Student: The target is UPF0235 protein C4K48_09130 from Thorarchaeota archaeon, with this sequence: MEAVDILIDMSEKSIWENERGTFIKVIVRPNSRSKEFVSEMTPEAVHLNLTGPAREGKANTELVKRMAKTLGVTTGTITMVAGHRSREKTLLVTDITREVVIQKLSEAI
The binder is an antibody Fv, each chain numbered sequentially from its own first residue, and it starts as: VH: QVQLQESGPGLVKPSETLSLTCSVSGGSIIYKEWTWIRQPPGKGLEWVGYITSEEETNYNPSLKSRITISVAPSKNHFSLELTSMTAADTAVYYCARFTFEGGYWKHYWGQGTLVTVSS VL: DIVMTQSPVSLPVTPGEPASISCNSSQSLLDRWGLNRLDWYLQKPGQSPKLMIYLASYRAFGVPDRFSGSGSGTDFTLKISRVEAEDVGVYYCMQDLSDRLTFGPGTRVDIK

Folding the sequences together gives this model.
Amino acid sequence: MEAVDILIDMSEKSIWENERGTFIKVIVRPNSRSKEFVSEMTPEAVHLNLTGPAREGKANTELVKRMAKTLGVTTGTITMVAGHRSREKTLLVTDITREVVIQKLSEAI
Amino acid sequence: QVQLQESGPGLVKPSETLSLTCSVSGGSIIYKEWTWIRQPPGKGLEWVGYITSEEETNYNPSLKSRITISVAPSKNHFSLELTSMTAADTAVYYCARFTFEGGYWKHYWGQGTLVTVSS
Amino acid sequence: DIVMTQSPVSLPVTPGEPASISCNSSQSLLDRWGLNRLDWYLQKPGQSPKLMIYLASYRAFGVPDRFSGSGSGTDFTLKISRVEAEDVGVYYCMQDLSDRLTFGPGTRVDIK
Repeated sequence: MEAVDILIDMSEKSIWENERGTFIKVIVRPNSRSKEFVSEMTPEAVHLNLTGPAREGKANTELVKRMAKTLGVTTGTITMVAGHRSREKTLLVTDITREVVIQKLSEAI
Repeated sequence: QVQLQESGPGLVKPSETLSLTCSVSGGSIIYKEWTWIRQPPGKGLEWVGYITSEEETNYNPSLKSRITISVAPSKNHFSLELTSMTAADTAVYYCARFTFEGGYWKHYWGQGTLVTVSS
Repeated sequence: DIVMTQSPVSLPVTPGEPASISCNSSQSLLDRWGLNRLDWYLQKPGQSPKLMIYLASYRAFGVPDRFSGSGSGTDFTLKISRVEAEDVGVYYCMQDLSDRLTFGPGTRVDIK
């Protein structure tokens, strides 16, 4: 079983797809000094480092920009459906499959 | 499955402080947002406030000076204190969790606990 | 604060017939992502509220498709295509746009 196939199986709760697109549950670490955007993929969430503060406006804008770059999509395809005020957030990305999302995120570790 | 349960006194004297605890089981309290909502008998729902596990709070302005919401991650609890209780504070108090999982918006509510303010 | 209003206050219904409930907000509930931050709850007697519709138009898990939500901005509607006895209770709209949640005053739906 390829490492990507294992990650696909392990991401059941954190990344899922339906007719609206692919959803990604993320946990963000604000004010991080790390240059690495994707720090870890767990069954429950994708862990991300952000440089900005946790405040909705700046951290959320940074999150969307860096996620779009990582996935190779435009920022307009990404919607934050939940978690505007918390570290646990849910993103909806249109025009990309669950399998491709998992592959792109795993390559970014 | 996440379950929430309120606990605390059902009767509070006027001018005293209400103290309620919400116990969370079936899931971790960290990284998440936790909410208190109340409902006076025969009336509608009123949001009291929320807290994140990072202790960031937001309170209903009409109650703000009397509210303290806190979190105890080690016990997997969060709590509400409401000072200077009056008859107008008689209500069923709910703790709640609102989250988006598996493509759906999910809401977990406690059973509610009636708090009566009476001498 | 975002003020929520509902109409009617009370809605007597005949089983099998449609029902419609309106909710209005004092300001637009569209967020920066283009989502209407408006939820609908049903509270049956003696129970905690149950989520019926989220983001104005999406049915919550397990909610029958006779329930639908519509609207945008400041004007929202919950419709029941054919009312059943189990639909009795108080329906609340709630906004989740601002840092503090506010509920509508409720619409009581009861069998005529």
The structures and the binding outcomes alike are predictions computed from modelled complexes of the two, not measurements.
The first variant puts phenylalanine in place of light-chain Ser98. What does that serine do beforehand?

Tutor: It sits in CDR-L3 and only grazes target Arg85. The variant ranks better than the starting design, so the phenylalanine is carried forward. Yet the new ring makes no lasting contact with the target, and heavy-chain Phe100 loses its packing against target Ala82. The contacts don't explain the gain.

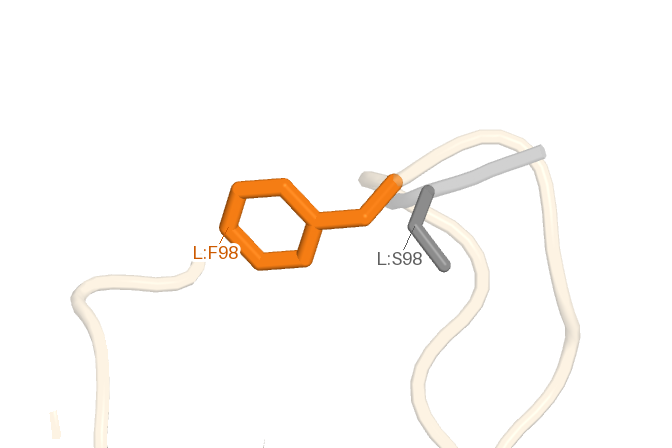
Phenylalanine in place of light-chain Ser98, with the old side chain in gray and the new one in orange; target residues are shown in blue in these views, but none is close enough to be drawn here. These views use one predicted model apiece and draw its polar contacts as dashes; some don't hold up in repeat predictions, and the text doesn't count them.

Student: Next, four heavy-chain replacements arrive together: glutamine in place of Ile30, methionine in place of Phe100, arginine in place of Gly102 and methionine in place of Trp105. What do the old residues touch?

Tutor: Ile30, in CDR-H1, has no lasting contact. The other three are in CDR-H3. Phe100 packs against target Trp16, Phe23, Val81 and Thr90, and its backbone hydrogen-bonds to Thr90. Gly102 lightly touches target Trp16, and Trp105 rests on target Ala82.

Student: And the outcome?

Tutor: Predicted affinity rises, and all four replacements join the best design so far. Met100 keeps Phe23, Val81 and Thr90, while its backbone now bonds to target Lys25. Arg102 forms a salt bridge with target Glu12, lies against Trp16 and hydrogen-bonds to it through its backbone. Met105 only skims target Val81, and Gln30 still contacts nothing lasting. The new charge pair with Glu12 is a plausible contributor, but the four came together, so none can take the credit.

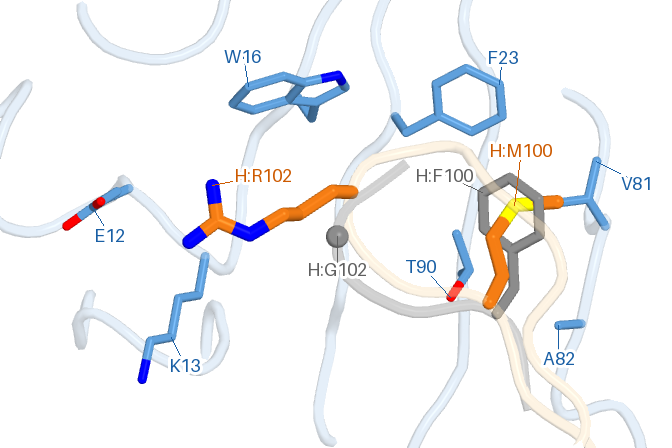
Methionine in place of heavy-chain Phe100 and arginine in place of heavy-chain Gly102, near target Glu12, Lys13, Trp16, Phe23, Val81, Ala82 and Thr90.

Student: What about tyrosine in place of light-chain Leu97, in CDR-L3?

Tutor: Leu97 has no lasting contact with the target. The variant ranks about level with the best design so far, which stays as it is. Tyr97 gains only a faint touch on target His84, while light-chain Arg37 loses a hydrogen bond to that same histidine. With so little contact at stake, a flat result is unsurprising.

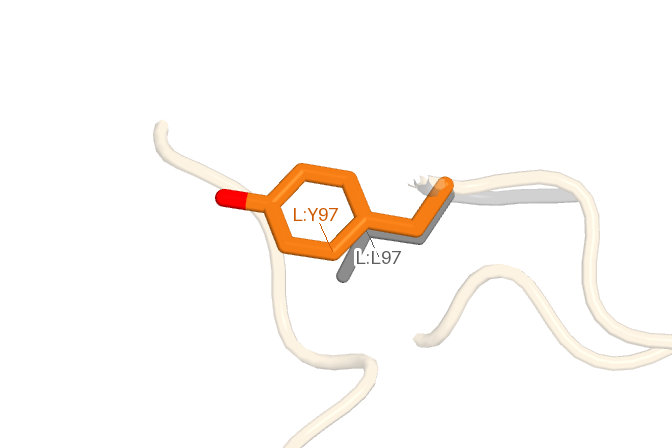
Tyrosine in place of light-chain Leu97, with no target residue close enough to be drawn.

Student: Now arginine in place of light-chain Tyr54, a framework residue.

Tutor: Tyr54 lightly touches target Arg20. The variant ranks far worse and is dropped. Its modelled complex doesn't settle into a trustworthy arrangement, so there are no new contacts to read. A likely reason is charge: the replacement sets one positive side chain near another.

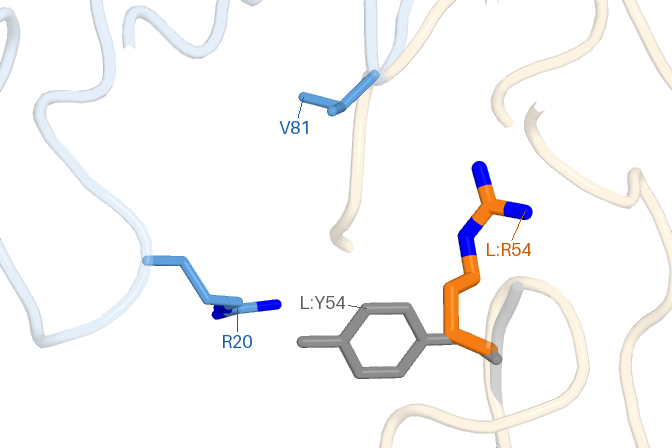
Arginine in place of light-chain Tyr54, laid onto the earlier design's pose, near target Arg20 and Val81.

Student: Another group of four: in the heavy chain, leucine in place of Tyr31, aspartate in place of Glu33 and tyrosine in place of Arg102; in the light chain, isoleucine in place of Leu35. What is being replaced?

Tutor: In CDR-H1, Tyr31 packs against target Ile27 and Arg87 and shares a backbone-to-backbone hydrogen bond with Glu88, while Glu33 has a salt bridge with target Arg85. In CDR-H3, Arg102 holds Glu12 and Trp16 as before. In CDR-L1, Leu35 lies against target Val81.

Student: Does the group help?

Tutor: No, predicted affinity falls a long way, and the best design so far is unchanged. The model gives no dependable placement for the variant. Losing the charge pair between Arg102 and Glu12 may contribute, since tyrosine carries no positive charge, but the group can't show which replacement does the harm.

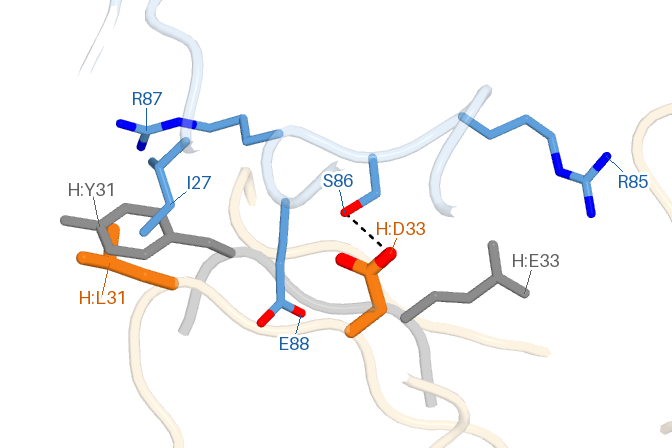
Leucine in place of heavy-chain Tyr31 and aspartate in place of heavy-chain Glu33, near target Ile27, Arg85, Ser86, Arg87 and Glu88.

Student: Tyrosine in place of light-chain Asp31, in CDR-L1?

Tutor: Asp31 just brushes target His84. The variant is predicted to bind much more weakly, so the aspartate stays. Here too the modelled complex is unsettled. Tyrosine is bulkier and lacks the negative charge, but so slight a contact doesn't explain so large a drop.

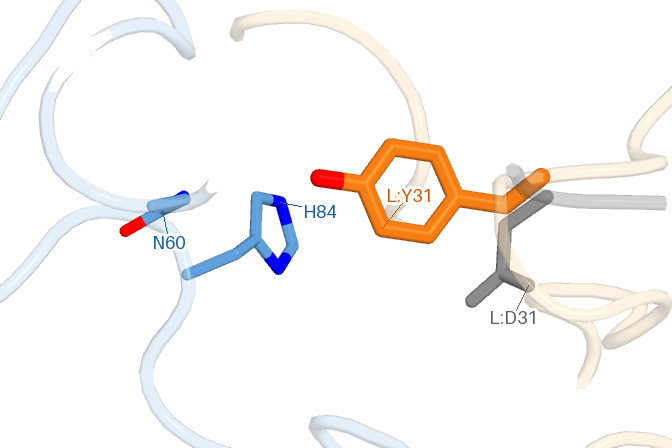
Tyrosine in place of light-chain Asp31, near target Asn60 and His84.

Student: Then isoleucine in place of light-chain Trp33, also in CDR-L1.

Tutor: Trp33 packs against target Val64, Thr79 and Met80. With isoleucine the design ranks far worse, and the tryptophan is kept. No reliable pose emerges. Isoleucine is greasy too, but it is smaller and has no aromatic ring, so it probably can't cover the same patch.

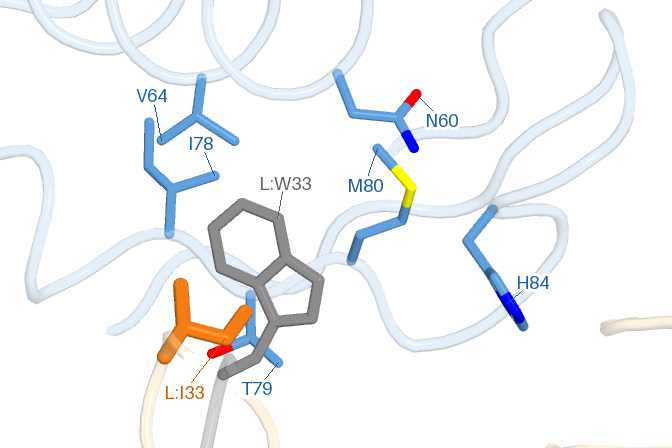
Isoleucine in place of light-chain Trp33, near target Asn60, Val64, Ile78, Thr79, Met80 and His84.

Student: Four more together: arginine in place of heavy-chain Tyr50, isoleucine in place of heavy-chain Glu101, arginine in place of light-chain Tyr54 and serine in place of light-chain Phe98.

Tutor: Tyr50, in CDR-H2, packs against target Arg85 and hydrogen-bonds to it. Glu101, in CDR-H3, sits lightly by target Lys25. Tyr54 grazes target Arg20, and the backbone of Phe98 bonds to Arg85. The combination is predicted to bind far more weakly and goes no further. Its pose is unsettled as well. Arginine at light-chain position 54 already does badly alone, so it may account for much of the fall; the other three can't be judged from this variant.

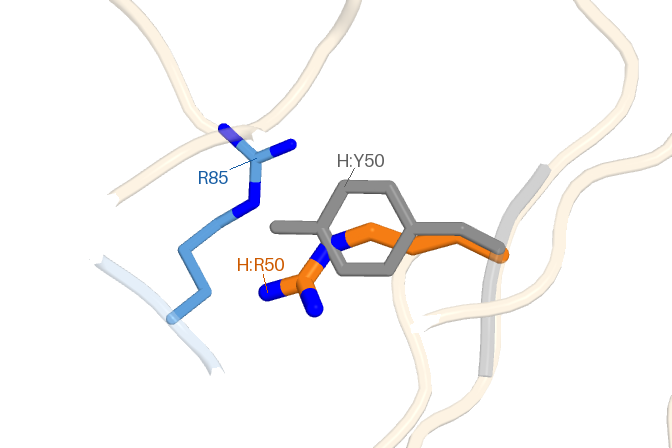
Arginine in place of heavy-chain Tyr50, laid onto the earlier design's pose, near target Arg85.

Student: Leucine in place of light-chain Asp96, in CDR-L3?

Tutor: Asp96 makes a salt bridge with target Arg85. Predicted affinity falls sharply, and the aspartate remains. Leu96 merely touches Arg85, and elsewhere the Met100 backbone bond to Lys25 and the Arg102 salt bridge with Glu12 disappear. Leucine has no charge to offer arginine, which likely matters here.

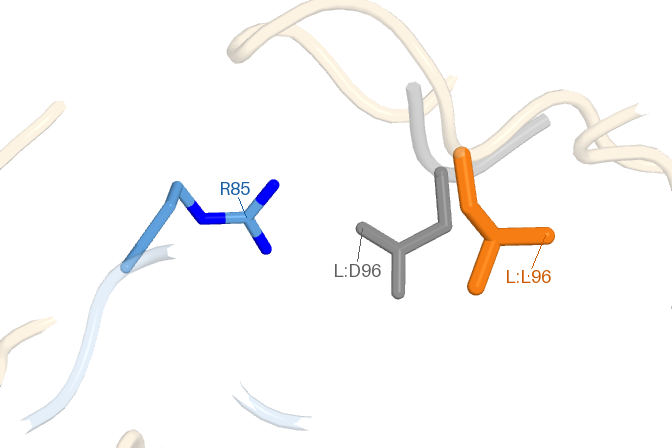
Leucine in place of light-chain Asp96, near target Arg85.

Student: Tyrosine in place of heavy-chain Thr99, in CDR-H3?

Tutor: Thr99 lightly touches target Lys25 and Glu88. The variant ranks far worse and is left behind. Tyr99 touches the same two residues just as lightly. Light-chain Arg32 gains a hydrogen bond to the backbone of target Gly57 and Trp33 reaches Asn60, while Arg37 loses its bond to His84. These contacts don't explain so large a fall.

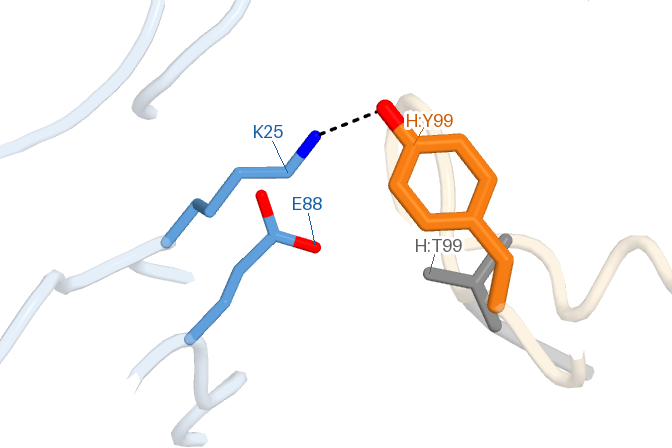
Tyrosine in place of heavy-chain Thr99, near target Lys25 and Glu88.

Student: Leucine in place of light-chain Asp99, another CDR-L3 acid?

Tutor: Asp99 only grazes target Arg85. This variant comes out roughly even, so nothing changes in the best design so far. Leu99 grazes Arg85 too. Around it, Asp96 exchanges its salt bridge with Arg85 for a backbone hydrogen bond, Arg37 loses His84, and Arg32 gains the Gly57 backbone. Those gains and losses may roughly cancel.

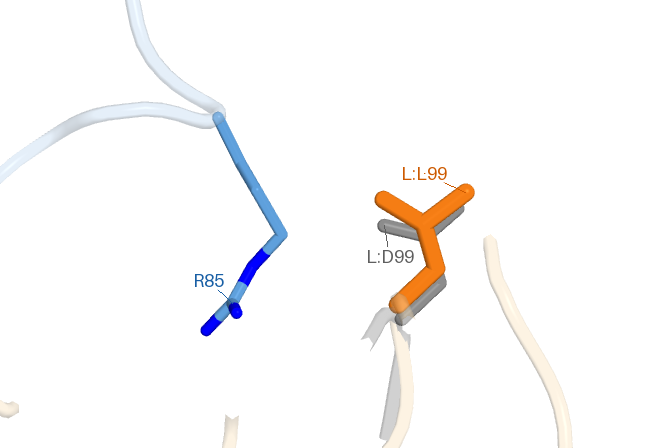
Leucine in place of light-chain Asp99, near target Arg85.

Student: Glutamine in place of heavy-chain Tyr31, this time alone?

Tutor: Tyr31 still packs against target Ile27 and Arg87 and bonds to Glu88 backbone to backbone. The variant is predicted to bind much more weakly, and the tyrosine stays. The pose is again unreliable. Glutamine is polar and has no ring, so it probably makes a poor substitute against Ile27.

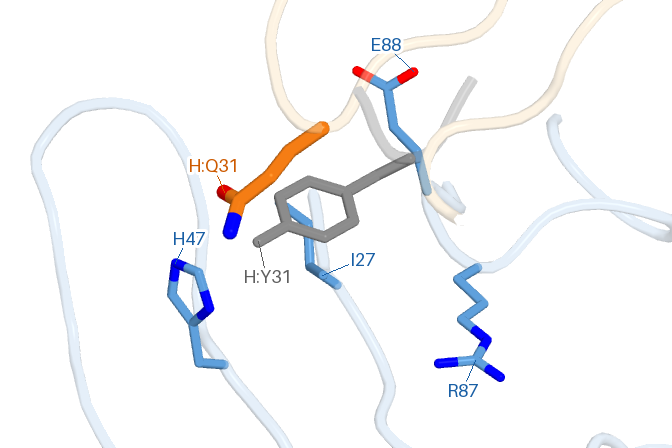
Glutamine in place of heavy-chain Tyr31, near target Ile27, His47, Arg87 and Glu88.

Student: Histidine in place of heavy-chain Arg97, in CDR-H3?

Tutor: Arg97 has a salt bridge with target Glu88. Even so, the variant ranks better, and histidine enters the best design so far. His97 makes no lasting target contact, and light-chain Arg37 loses its bond to His84. The contacts don't explain the improvement, though heavy-chain Lys32 still pairs with Glu88, so that acid keeps a positive partner.

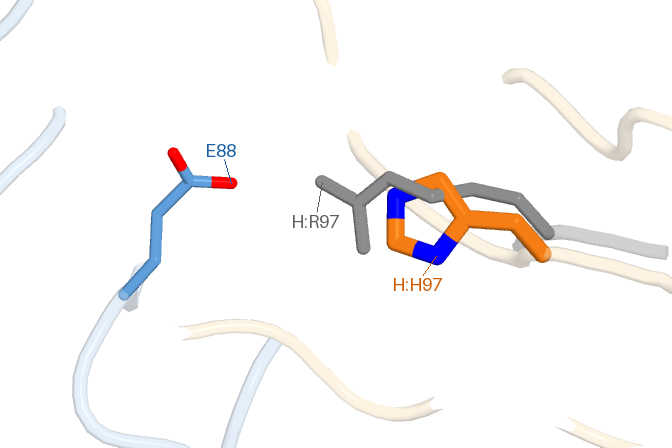
Histidine in place of heavy-chain Arg97, near target Glu88.

Student: Isoleucine in place of light-chain Leu101, in CDR-L3?

Tutor: Leu101 makes slight contact with target Arg85. The ranking hardly moves, and leucine is retained. Ile101 makes the same slight contact. Heavy-chain Glu33 now packs against Arg85, Glu54 pairs with target Arg87, and light-chain Arg32 rests on Thr61, yet none of this lifts the prediction. The two side chains are alike in size and greasiness, which fits.

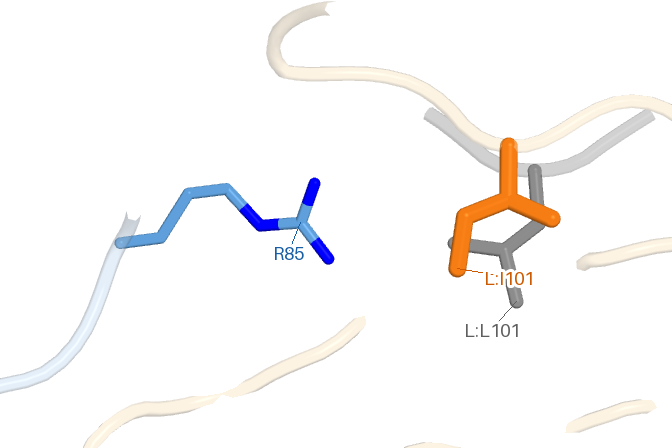
Isoleucine in place of light-chain Leu101, near target Arg85.

Student: And phenylalanine in place of heavy-chain Tyr50?

Tutor: Tyr50 packs against target Arg85 and hydrogen-bonds to it. Predicted affinity stays about the same, so the tyrosine is kept. Phe50 keeps the packing but loses the hydrogen bond, while Glu33 adds packing on Arg85. The ring seems to matter more than the hydroxyl.

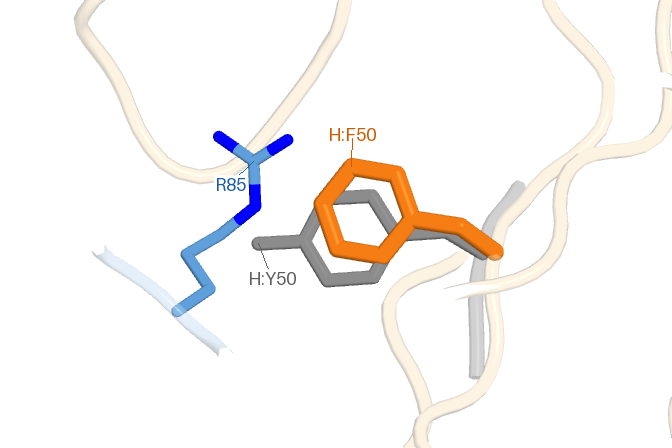
Phenylalanine in place of heavy-chain Tyr50, near target Arg85.

Student: Which design ends up on top?

Tutor: The one with histidine at heavy-chain position 97, which also carries Phe98 in the light chain and Gln30, Met100, Arg102 and Met105 in the heavy chain. It ranks far better than the starting design, though whether it really binds is unknown. Its sequence is: VH: QVQLQESGPGLVKPSETLSLTCSVSGGSIQYKEWTWIRQPPGKGLEWVGYITSEEETNYNPSLKSRITISVAPSKNHFSLELTSMTAADTAVYYCAHFTMERGYMKHYWGQGTLVTVSS VL: DIVMTQSPVSLPVTPGEPASISCNSSQSLLDRWGLNRLDWYLQKPGQSPKLMIYLASYRAFGVPDRFSGSGSGTDFTLKISRVEAEDVGVYYCMQDLFDRLTFGPGTRVDIK

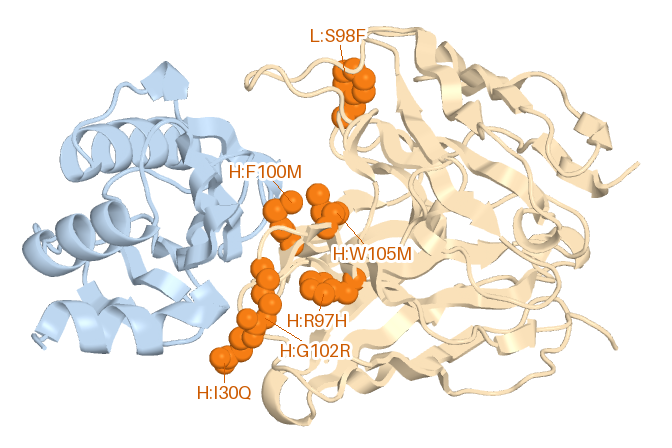
The whole final complex, with the target in pale blue, the binder in pale orange and the side chains that differ from the start as orange spheres.

Student: So what does this target want from a binder?

Tutor: The predictions favor aromatic side chains at two anchors: heavy-chain Tyr31 against target Ile27 and Arg87, and light-chain Trp33 against Val64, Thr79 and Met80. They favor an acid at light-chain position 96 for target Arg85, with an aromatic ring at heavy-chain position 50 beside it. In CDR-H3, Met100 on the greasy patch and Arg102 facing Glu12 look favorable, but they are tested only in company.

Student: And what should a designer avoid?

Tutor: Arginine at light-chain position 54, near target Arg20, and tyrosine at heavy-chain position 99 or light-chain position 31, though the contacts leave those last two unexplained. Light-chain positions 97, 99 and 101 tolerate the single replacements tried. Phenylalanine at light-chain position 98 and histidine at heavy-chain position 97 are favored without a clear contact to credit, a reminder that counting contacts alone can mislead.